Designing a minibinder against FliW

The target is the flagellar assembly factor FliW, from the Terrabacteria group.

Target sequence: MQLNTKYFGVIEIDEKEILYFPLGIPGFENVKKFTLLGKQDNETPFFWLQGVDDPELAFVVTDPFSVNDSYFVEADDDEIKEIDAKNPDRILTLAIVTVPEDITKMSVNLKAPLLINMDNNRGMQVIMKNETFPVRYYITGQDMSPASAGSGDSFKIQTEGKNPV

Starting binder sequence: QRRDYDRYLEIIQEAEDEDEFVRRARAEGPDIPQPVVDQFVPVYRYHRENGLSRKTLKMLFSIIVMIYLN

Computed backbone of the complex, before any changes:
């Protein structure tokens, strides 16, 4: 199908790869259909999450496990009921990236991941209850060894390593 | 288009100043637009002042390219 986008013009997408967010994304609840764009460079995990019915809505997303080796997701079954997940190994985890005018202030929202059930293409944003990871995780701050650098505990489940390629 | 970020990583380590970095980064492709080059300058300045890891530099270069070329 053809899709109008503000930043990429008219593009062709596979309707079978459309992601459905039953609740939308907080702040953008009117847009429920998304598609992932930018699967051409596997050296970095950045993609566009493009709104299907809103040409102006696109998020930059990344693999949070590639950004922070100690990352983990904790969510109760009731919190993720909308994606109807049967197998946690089939959940794709993405995090929204904020890219400001000063690129060195780029941050990743590690507190509120996007969870996508790859078996049914249903997704949602979950705001994790634990206080382990911040909303603004600055990638440049990790090289300066900040005193509050996040250390994951040993309960981290195996890294999924799933890039939508 | 595939991007070779390893080349930008070599240039940022080898360049003696900002002007040399910009000049060499621009030479990697005749179709690199000025807005992309302009975003490399803050990365270079930050790296020279703070010392960024190879991983962080790759992420910064790739996001700049993704936003301004794609």
């Amino acid at each position: 199908m053809q899709l109008n986008t503000k930043y990429f013009g008219v593009i062709e997408i596979d309707e079978k790869e459309i992601l459905y967010f039953p609740l939308g994304i907080p702040g953008f609840e009117n847009v429920k259909k998304f598609t992932l764009l930018g699967k051409q460079d596997n050296e970095t995990p950045f993609f566009w999450l493009q709104g299907v019915d809103d040409p102006e809505l696109a998020f930059v997303v990344t693999d949070p496990f590639s950004v922070n080796d100690s990352y983990f997701v904790e969510a109760d079954d009731d919190e993720i009921k909308e994606i109807d997940a049967k197998n946690p190994d089939r959940i794709l985890t993405l995090a929204i990236v904020t890219v400001p005018e000063d690129i060195t202030k780029m941050s990743v929202n590690l507190k509120a991941p996007l969870l996508i059930n790859m078996d049914n293409n249903r997704g949602m944003q979950v705001i994790m209850k634990n206080e382990t990871f911040p909303v603004r995780y600055y990638i440049t701050g990790q090289d300066m060894s900040p005193a509050s650098a996040g250390s994951g505990d040993s309960f981290k489940i195996q890294t999924e390593g799933k890039n939508p390629v | 288009q595939r991007r070779d970020y390893d080349r930008y990583l070599e240039i940022i380590q080898e360049a003696e100043d900002e002007d040399e970095f910009v000049r060499r980064a621009r030479a990697e492709g005749p179709d690199i637009p000025q807005p992309v080059v302009d975003q490399f300058v803050p990365v270079y300045r930050y790296h020279r002042e703070n010392g960024l890891s190879r991983k962080t530099l790759k992420m910064l270069f790739s996001i700049i390219v993704m936003i301004y070329l794609n």

All structures and binding effects here are computational predictions, and none comes from experiment.

Problem: What happens when the binder's Arg3 changes to Lys, Leu52 to Phe and Ile64 to Ser?

Solution: This mutant is expected to hurt binding badly, and the starting design stays. Loop residue Leu52 originally rests against target Thr140 and Asp143, Ile64 meets target Ile103, and Arg3 only grazes target Asp41. The mutant cannot be placed reliably on the target, so the cause is unclear.

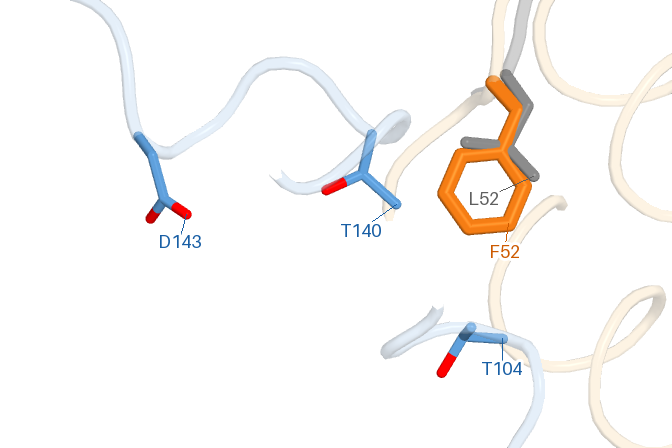
Leu52 to Phe near target Thr104, Thr140 and Asp143, with the old side chain gray, the new one orange and target residues blue. Dashes in these pictures mark polar contacts in a single prediction; some don't hold up in repeat predictions, and the text doesn't count them.

Problem: How does Met66 to Trp, in the binder's fourth helix, fare?

Solution: It is expected to hurt, so Met stays. Trp keeps Met's contacts with target Phe46, Phe47, Trp48 and Val60 and adds Thr44, but binder Ile67 loses target Trp48. The rigid ring may crowd a patch that flexible Met fits comfortably.

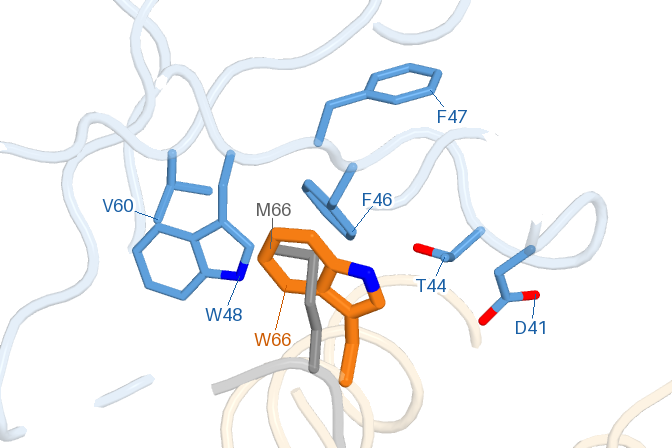
Met66 to Trp beside target Phe46, Phe47, Trp48 and Val60.

Problem: What does Asn50 to Asp do in the binder's third helix?

Solution: Little change is predicted, and Asn is retained. Asn lies against target Met144, while Asp finds no lasting partner, suggesting that this contact contributes little.

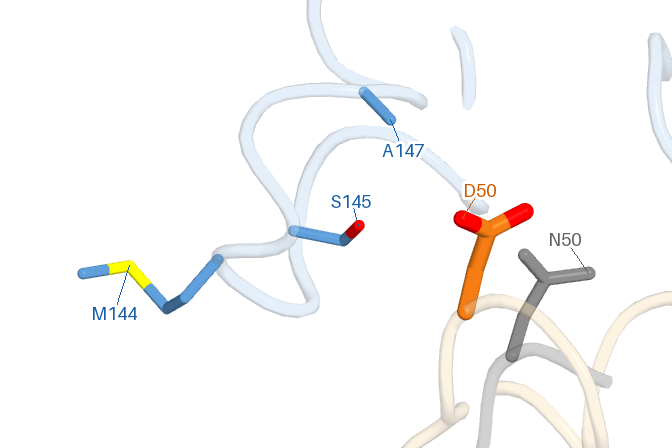
Asn50 to Asp near target Met144, Ser145 and Ala147.

Problem: What about Pro42 to Asn in the same binder helix?

Solution: The substitution is expected to help, and this mutant becomes the best design so far. Pro only brushes target Thr104, whereas Asn settles against target Asp102. Binder Gln39 gains hydrogen bonds to the backbone of target Glu101 and Ile103, and binder Tyr5 to that of target Glu43. Removing a helix-straining proline may let these residues sit better.

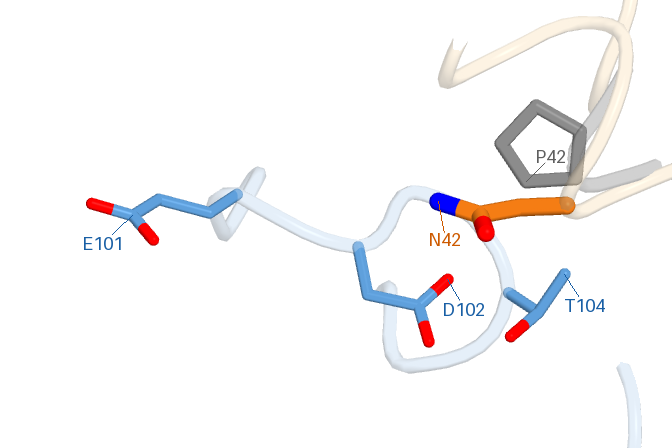
Pro42 to Asn beside target Glu101, Asp102 and Thr104.

Problem: What follows from Arg54 to Glu, Ile63 to Leu and Ile67 to Leu, all in the binder's fourth helix?

Solution: Together they are expected to help, and all three carry forward. Leu63 keeps target Phe46, Ile103 and Met106 but gives up Val99, while Leu67 keeps target Trp48 and Val99. Neither Arg54 nor Glu54 holds on to the target, and binder Lys55 gains a salt bridge to target Asp69. Leu generally suits helices better than Ile, which may matter, but no substitution can be credited alone.

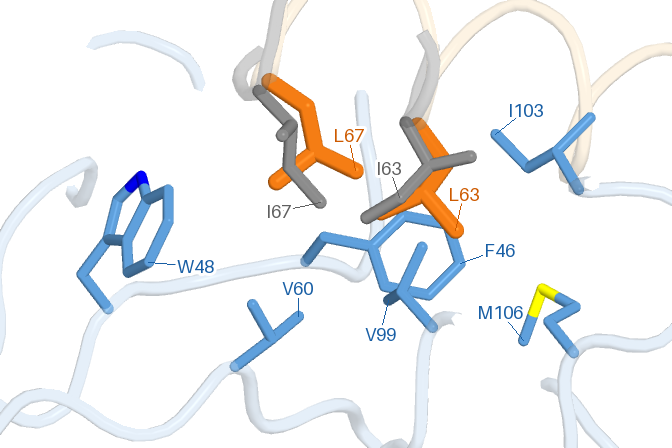
Ile63 to Leu and Ile67 to Leu among target Phe46, Trp48, Val99, Ile103 and Met106.

Problem: What is the effect of Met59 to Leu in that binder helix?

Solution: Predicted binding is about the same, so Met remains. Leu covers the same hydrophobic target residues, Phe46, Val67 and Ile139, and appears to be an equivalent filling. Its added contact with target Pro45, and a salt bridge from binder Arg3 to target Glu43, bring no clear gain.

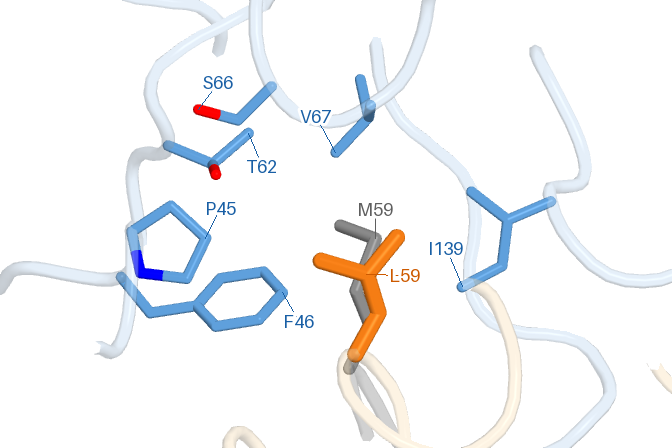
Met59 to Leu beside target Pro45, Phe46, Val67 and Ile139.

Problem: How does Tyr5 to Phe, in the binder's first helix, compare?

Solution: It is expected to be neutral and is not adopted. Phe still touches target Glu43 but loses the hydrogen bond to its backbone and the contact with target Thr44. Tyr's hydroxyl therefore seems dispensable.

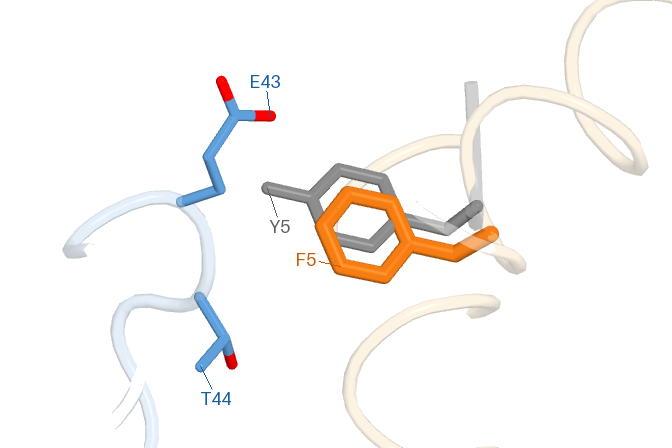
Tyr5 to Phe next to target Glu43 and Thr44.

Problem: What happens with the binder's Leu67 to Arg?

Solution: This one is expected to hurt, and Leu stays. Arg keeps target Trp48 but loses Val99, which binder Leu63 picks up. A charged side chain probably suits this hydrophobic surface poorly.

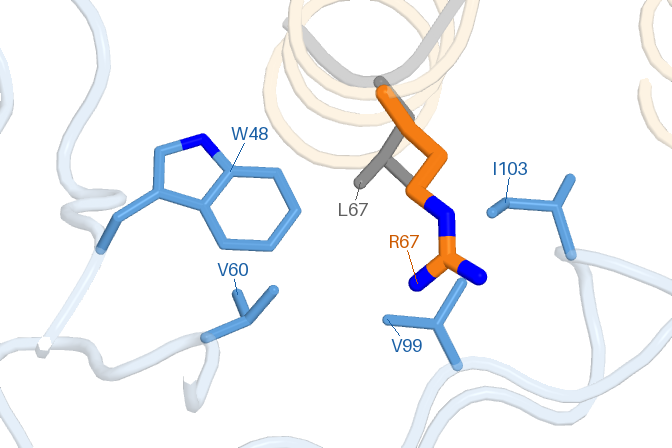
Leu67 to Arg near target Trp48, Val60, Val99 and Ile103.

Problem: What does the binder's Leu52 to Phe do on its own?

Solution: The prediction is that it hurts, so it is dropped. Phe keeps target Thr140 and adds Asp143, and binder Leu60 reaches target Thr104, but binder Tyr46 loses Thr140. The larger ring may disturb the fit around that threonine.

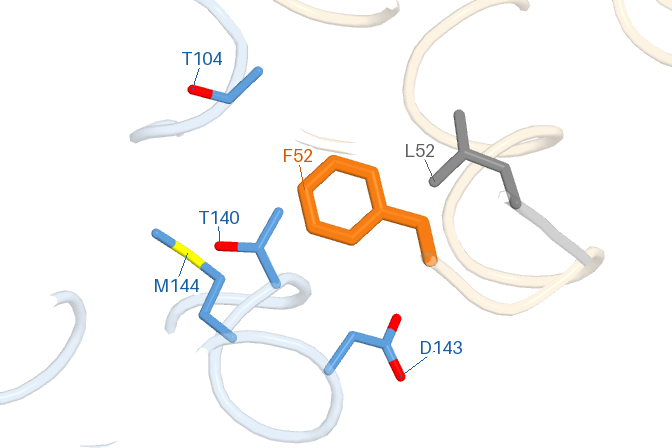
Leu52 to Phe beside target Thr104, Thr140, Asp143 and Met144.

Problem: How do Lys55 to Glu, Leu60 to Phe and Leu63 to His fare in the binder's fourth helix?

Solution: They are expected to hurt severely, and none is kept. Glu55 loses Lys's hydrogen bond to the backbone of target Ser66 and its salt bridge to target Asp69, which Glu would tend to repel. Phe60 and His63 both reach more of the target, yet binder Leu52 and Thr56 lose target Thr140, and binder Met66 loses target Phe47. Charge reversal, crowding and a polar ring amid hydrophobic residues could each contribute.

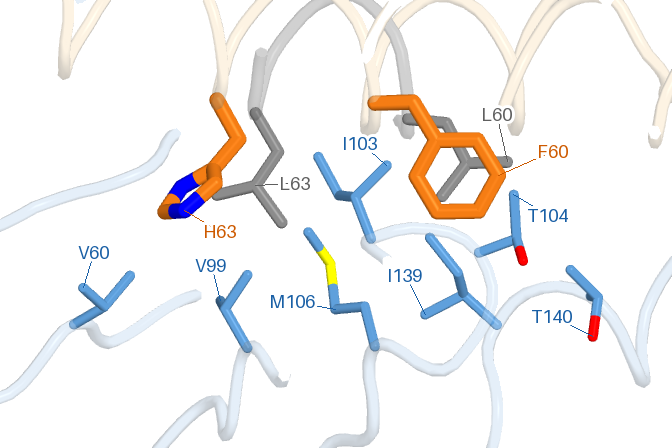
Leu60 to Phe and Leu63 to His among target Val99, Ile103, Met106 and Ile139.

Problem: What comes of the binder's Tyr5 to Trp with Ile64 to Phe?

Solution: The pair is expected to hurt greatly and is set aside. Trp5 loses Tyr's hold on target Glu43 and Thr44. Phe64 still meets target Ile103, but binder Gln39 no longer rests against that residue. Either larger ring could be responsible.

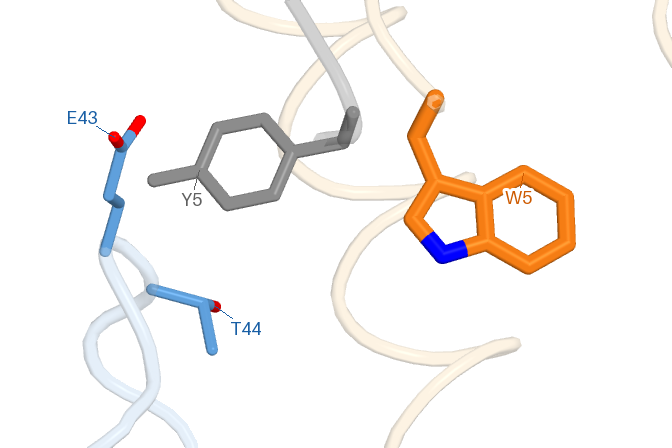
Tyr5 to Trp near target Glu43 and Thr44.

Problem: What if the binder's Tyr5 changes to Gln, Ile64 to Lys and Leu67 to Gln?

Solution: These substitutions are expected to hurt a great deal, leaving the best design so far unchanged. The binder shifts, with Gln5 merely grazing target Thr44, Lys64 trading target Ile103 for Trp48, and Gln67 leaving target Trp48 and Val99. Binder Asn42, Lys55 and Met66 also lose contacts. Polar residues at 64 and 67 plausibly loosen the helix's hydrophobic anchor.

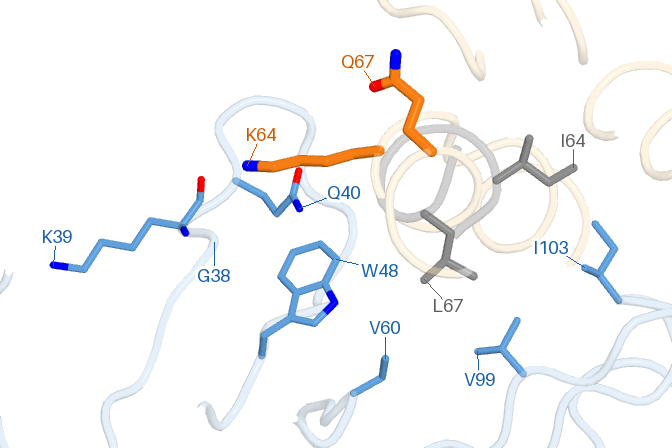
Leu67 to Gln and Ile64 to Lys near target Trp48, Val99 and Ile103.

Problem: How does the binder respond to Tyr5 to Phe with Met59 to Gln?

Solution: No real difference is expected, and neither is adopted. Phe5 moves from target Glu43 and Thr44 to target Asn42. Gln59 keeps target Phe46 and Ile139, loses Val67, and forms hydrogen bonds to target Gln142 and the Ser66 backbone. Those bonds may offset the lost hydrophobic contact.

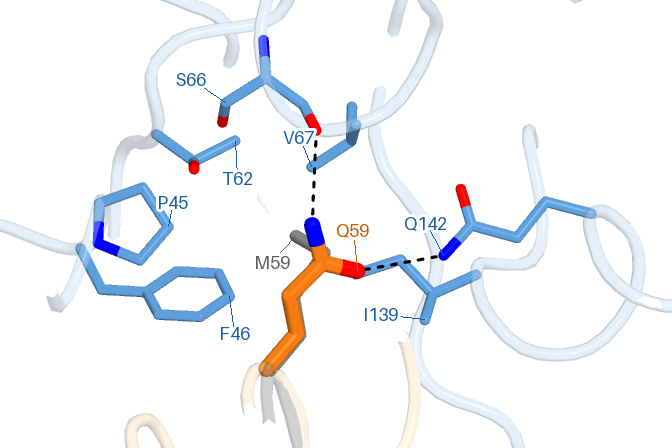
Met59 to Gln beside target Phe46, Ser66, Ile139 and Gln142.

Problem: What do the binder's Lys58 to His, Leu60 to Tyr and Leu67 to Ile do together?

Solution: The combination is expected to hurt and is not kept. His58 bonds to the backbone of target Glu43, which Lys only brushes here, and Tyr60 adds a hydrogen bond to the backbone of target Thr104. Ile67 keeps Leu's partners. Binder Leu52 loses target Thr140, as it does in the mutant containing Phe60, so a ring at 60 may crowd its surroundings.

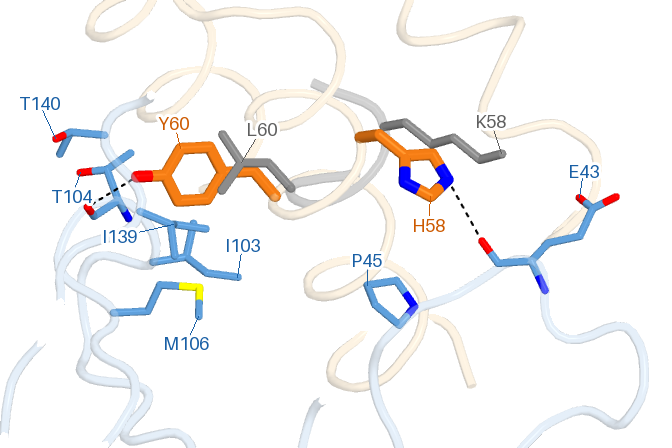
Leu60 to Tyr and Lys58 to His near target Glu43, Ile103, Thr104 and Ile139.

Problem: What is the result of the binder's Gln39 to Arg, Met59 to Glu and Ser62 to Glu?

Solution: The mutant is expected to hurt heavily and is discarded. Beforehand, Gln39 bonds to the backbone of target Glu101 and Ile103, and Met59 and Ser62 both touch target Phe46. Afterwards, no dependable arrangement emerges. Negative charges beside Phe46 and near target Glu43 are a possible cause, as is losing Gln39.

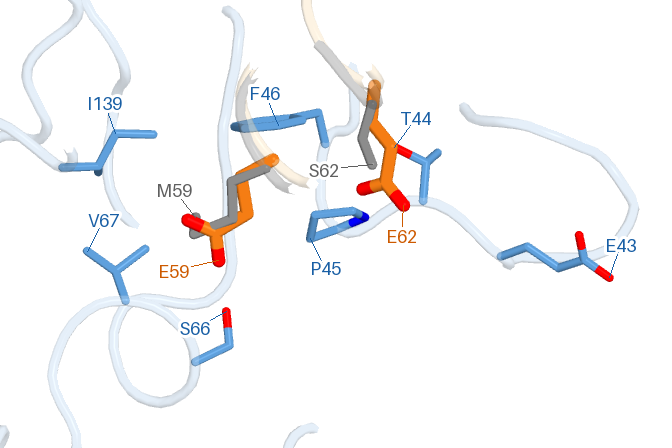
Met59 to Glu and Ser62 to Glu near target Glu43, Phe46 and Ile139.

Problem: What about Arg3 to Tyr, near the binder's start, with Val36 to Ala in its third helix?

Solution: This pair is expected to help, and it becomes the best design so far. Neither position touches the target consistently before or after, so the contacts do not explain the gain.

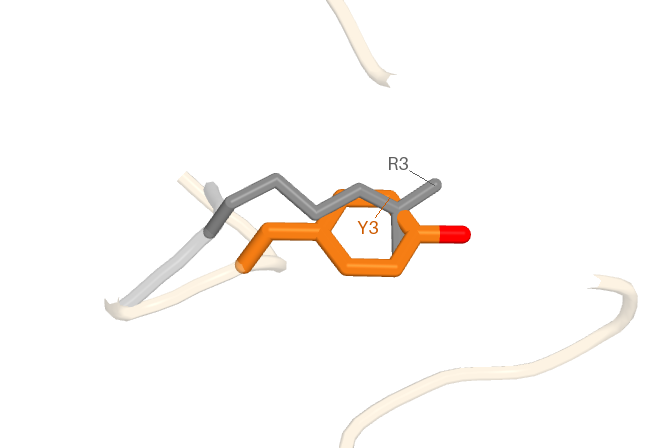
Arg3 to Tyr, with the old binder laid onto the new pose and no target residue close enough to draw.

That last mutant is the best overall, with a confidently modelled interface and a large predicted improvement over the start. It carries Arg3 to Tyr, Val36 to Ala, Pro42 to Asn, Arg54 to Glu, Ile63 to Leu and Ile67 to Leu.

Final binder sequence: QRYDYDRYLEIIQEAEDEDEFVRRARAEGPDIPQPAVDQFVNVYRYHRENGLSEKTLKMLFSLIVMLYLN

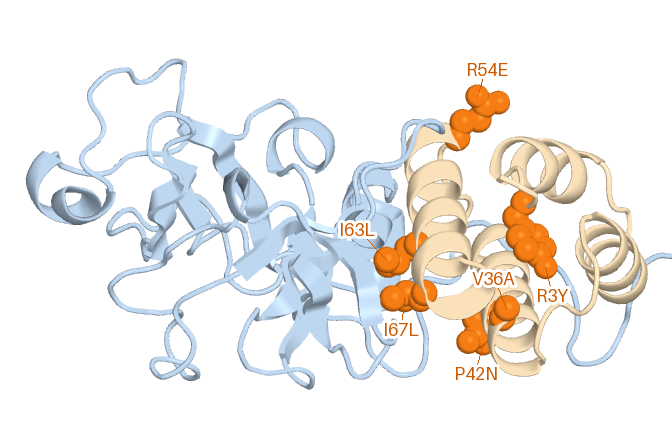
The final complex, with the target pale blue, the binder pale orange and side chains that differ from the start as orange spheres.

The predictions favor a fourth helix that lays nonaromatic hydrophobic side chains across target Phe46, Trp48, Val99, Ile103, Met106 and Ile139. In the binder, that means Leu at 60, 63 and 67, Ile at 64 and Met at 66. Position 59 accepts Met or Leu, and apparently Gln.

Around this core, the predictions favor binder Asn42 over Pro, with Gln39 bonding to the backbone of target Glu101 and Ile103. Binder Tyr46 and Leu52 cover target Thr140, Ser53 and Thr56 bond to target Asp143, Lys55 bonds to the backbone of target Ser66, and Lys58 pairs with target Glu43.

The clearest things to avoid are Phe at binder position 52, Trp at 66 and Arg at 67, each predicted to hurt alone. Rings at 60, polar or bulky residues at 63 and 64, and Glu at 55, 59 or 62 are also suspect, though they appear only alongside other substitutions.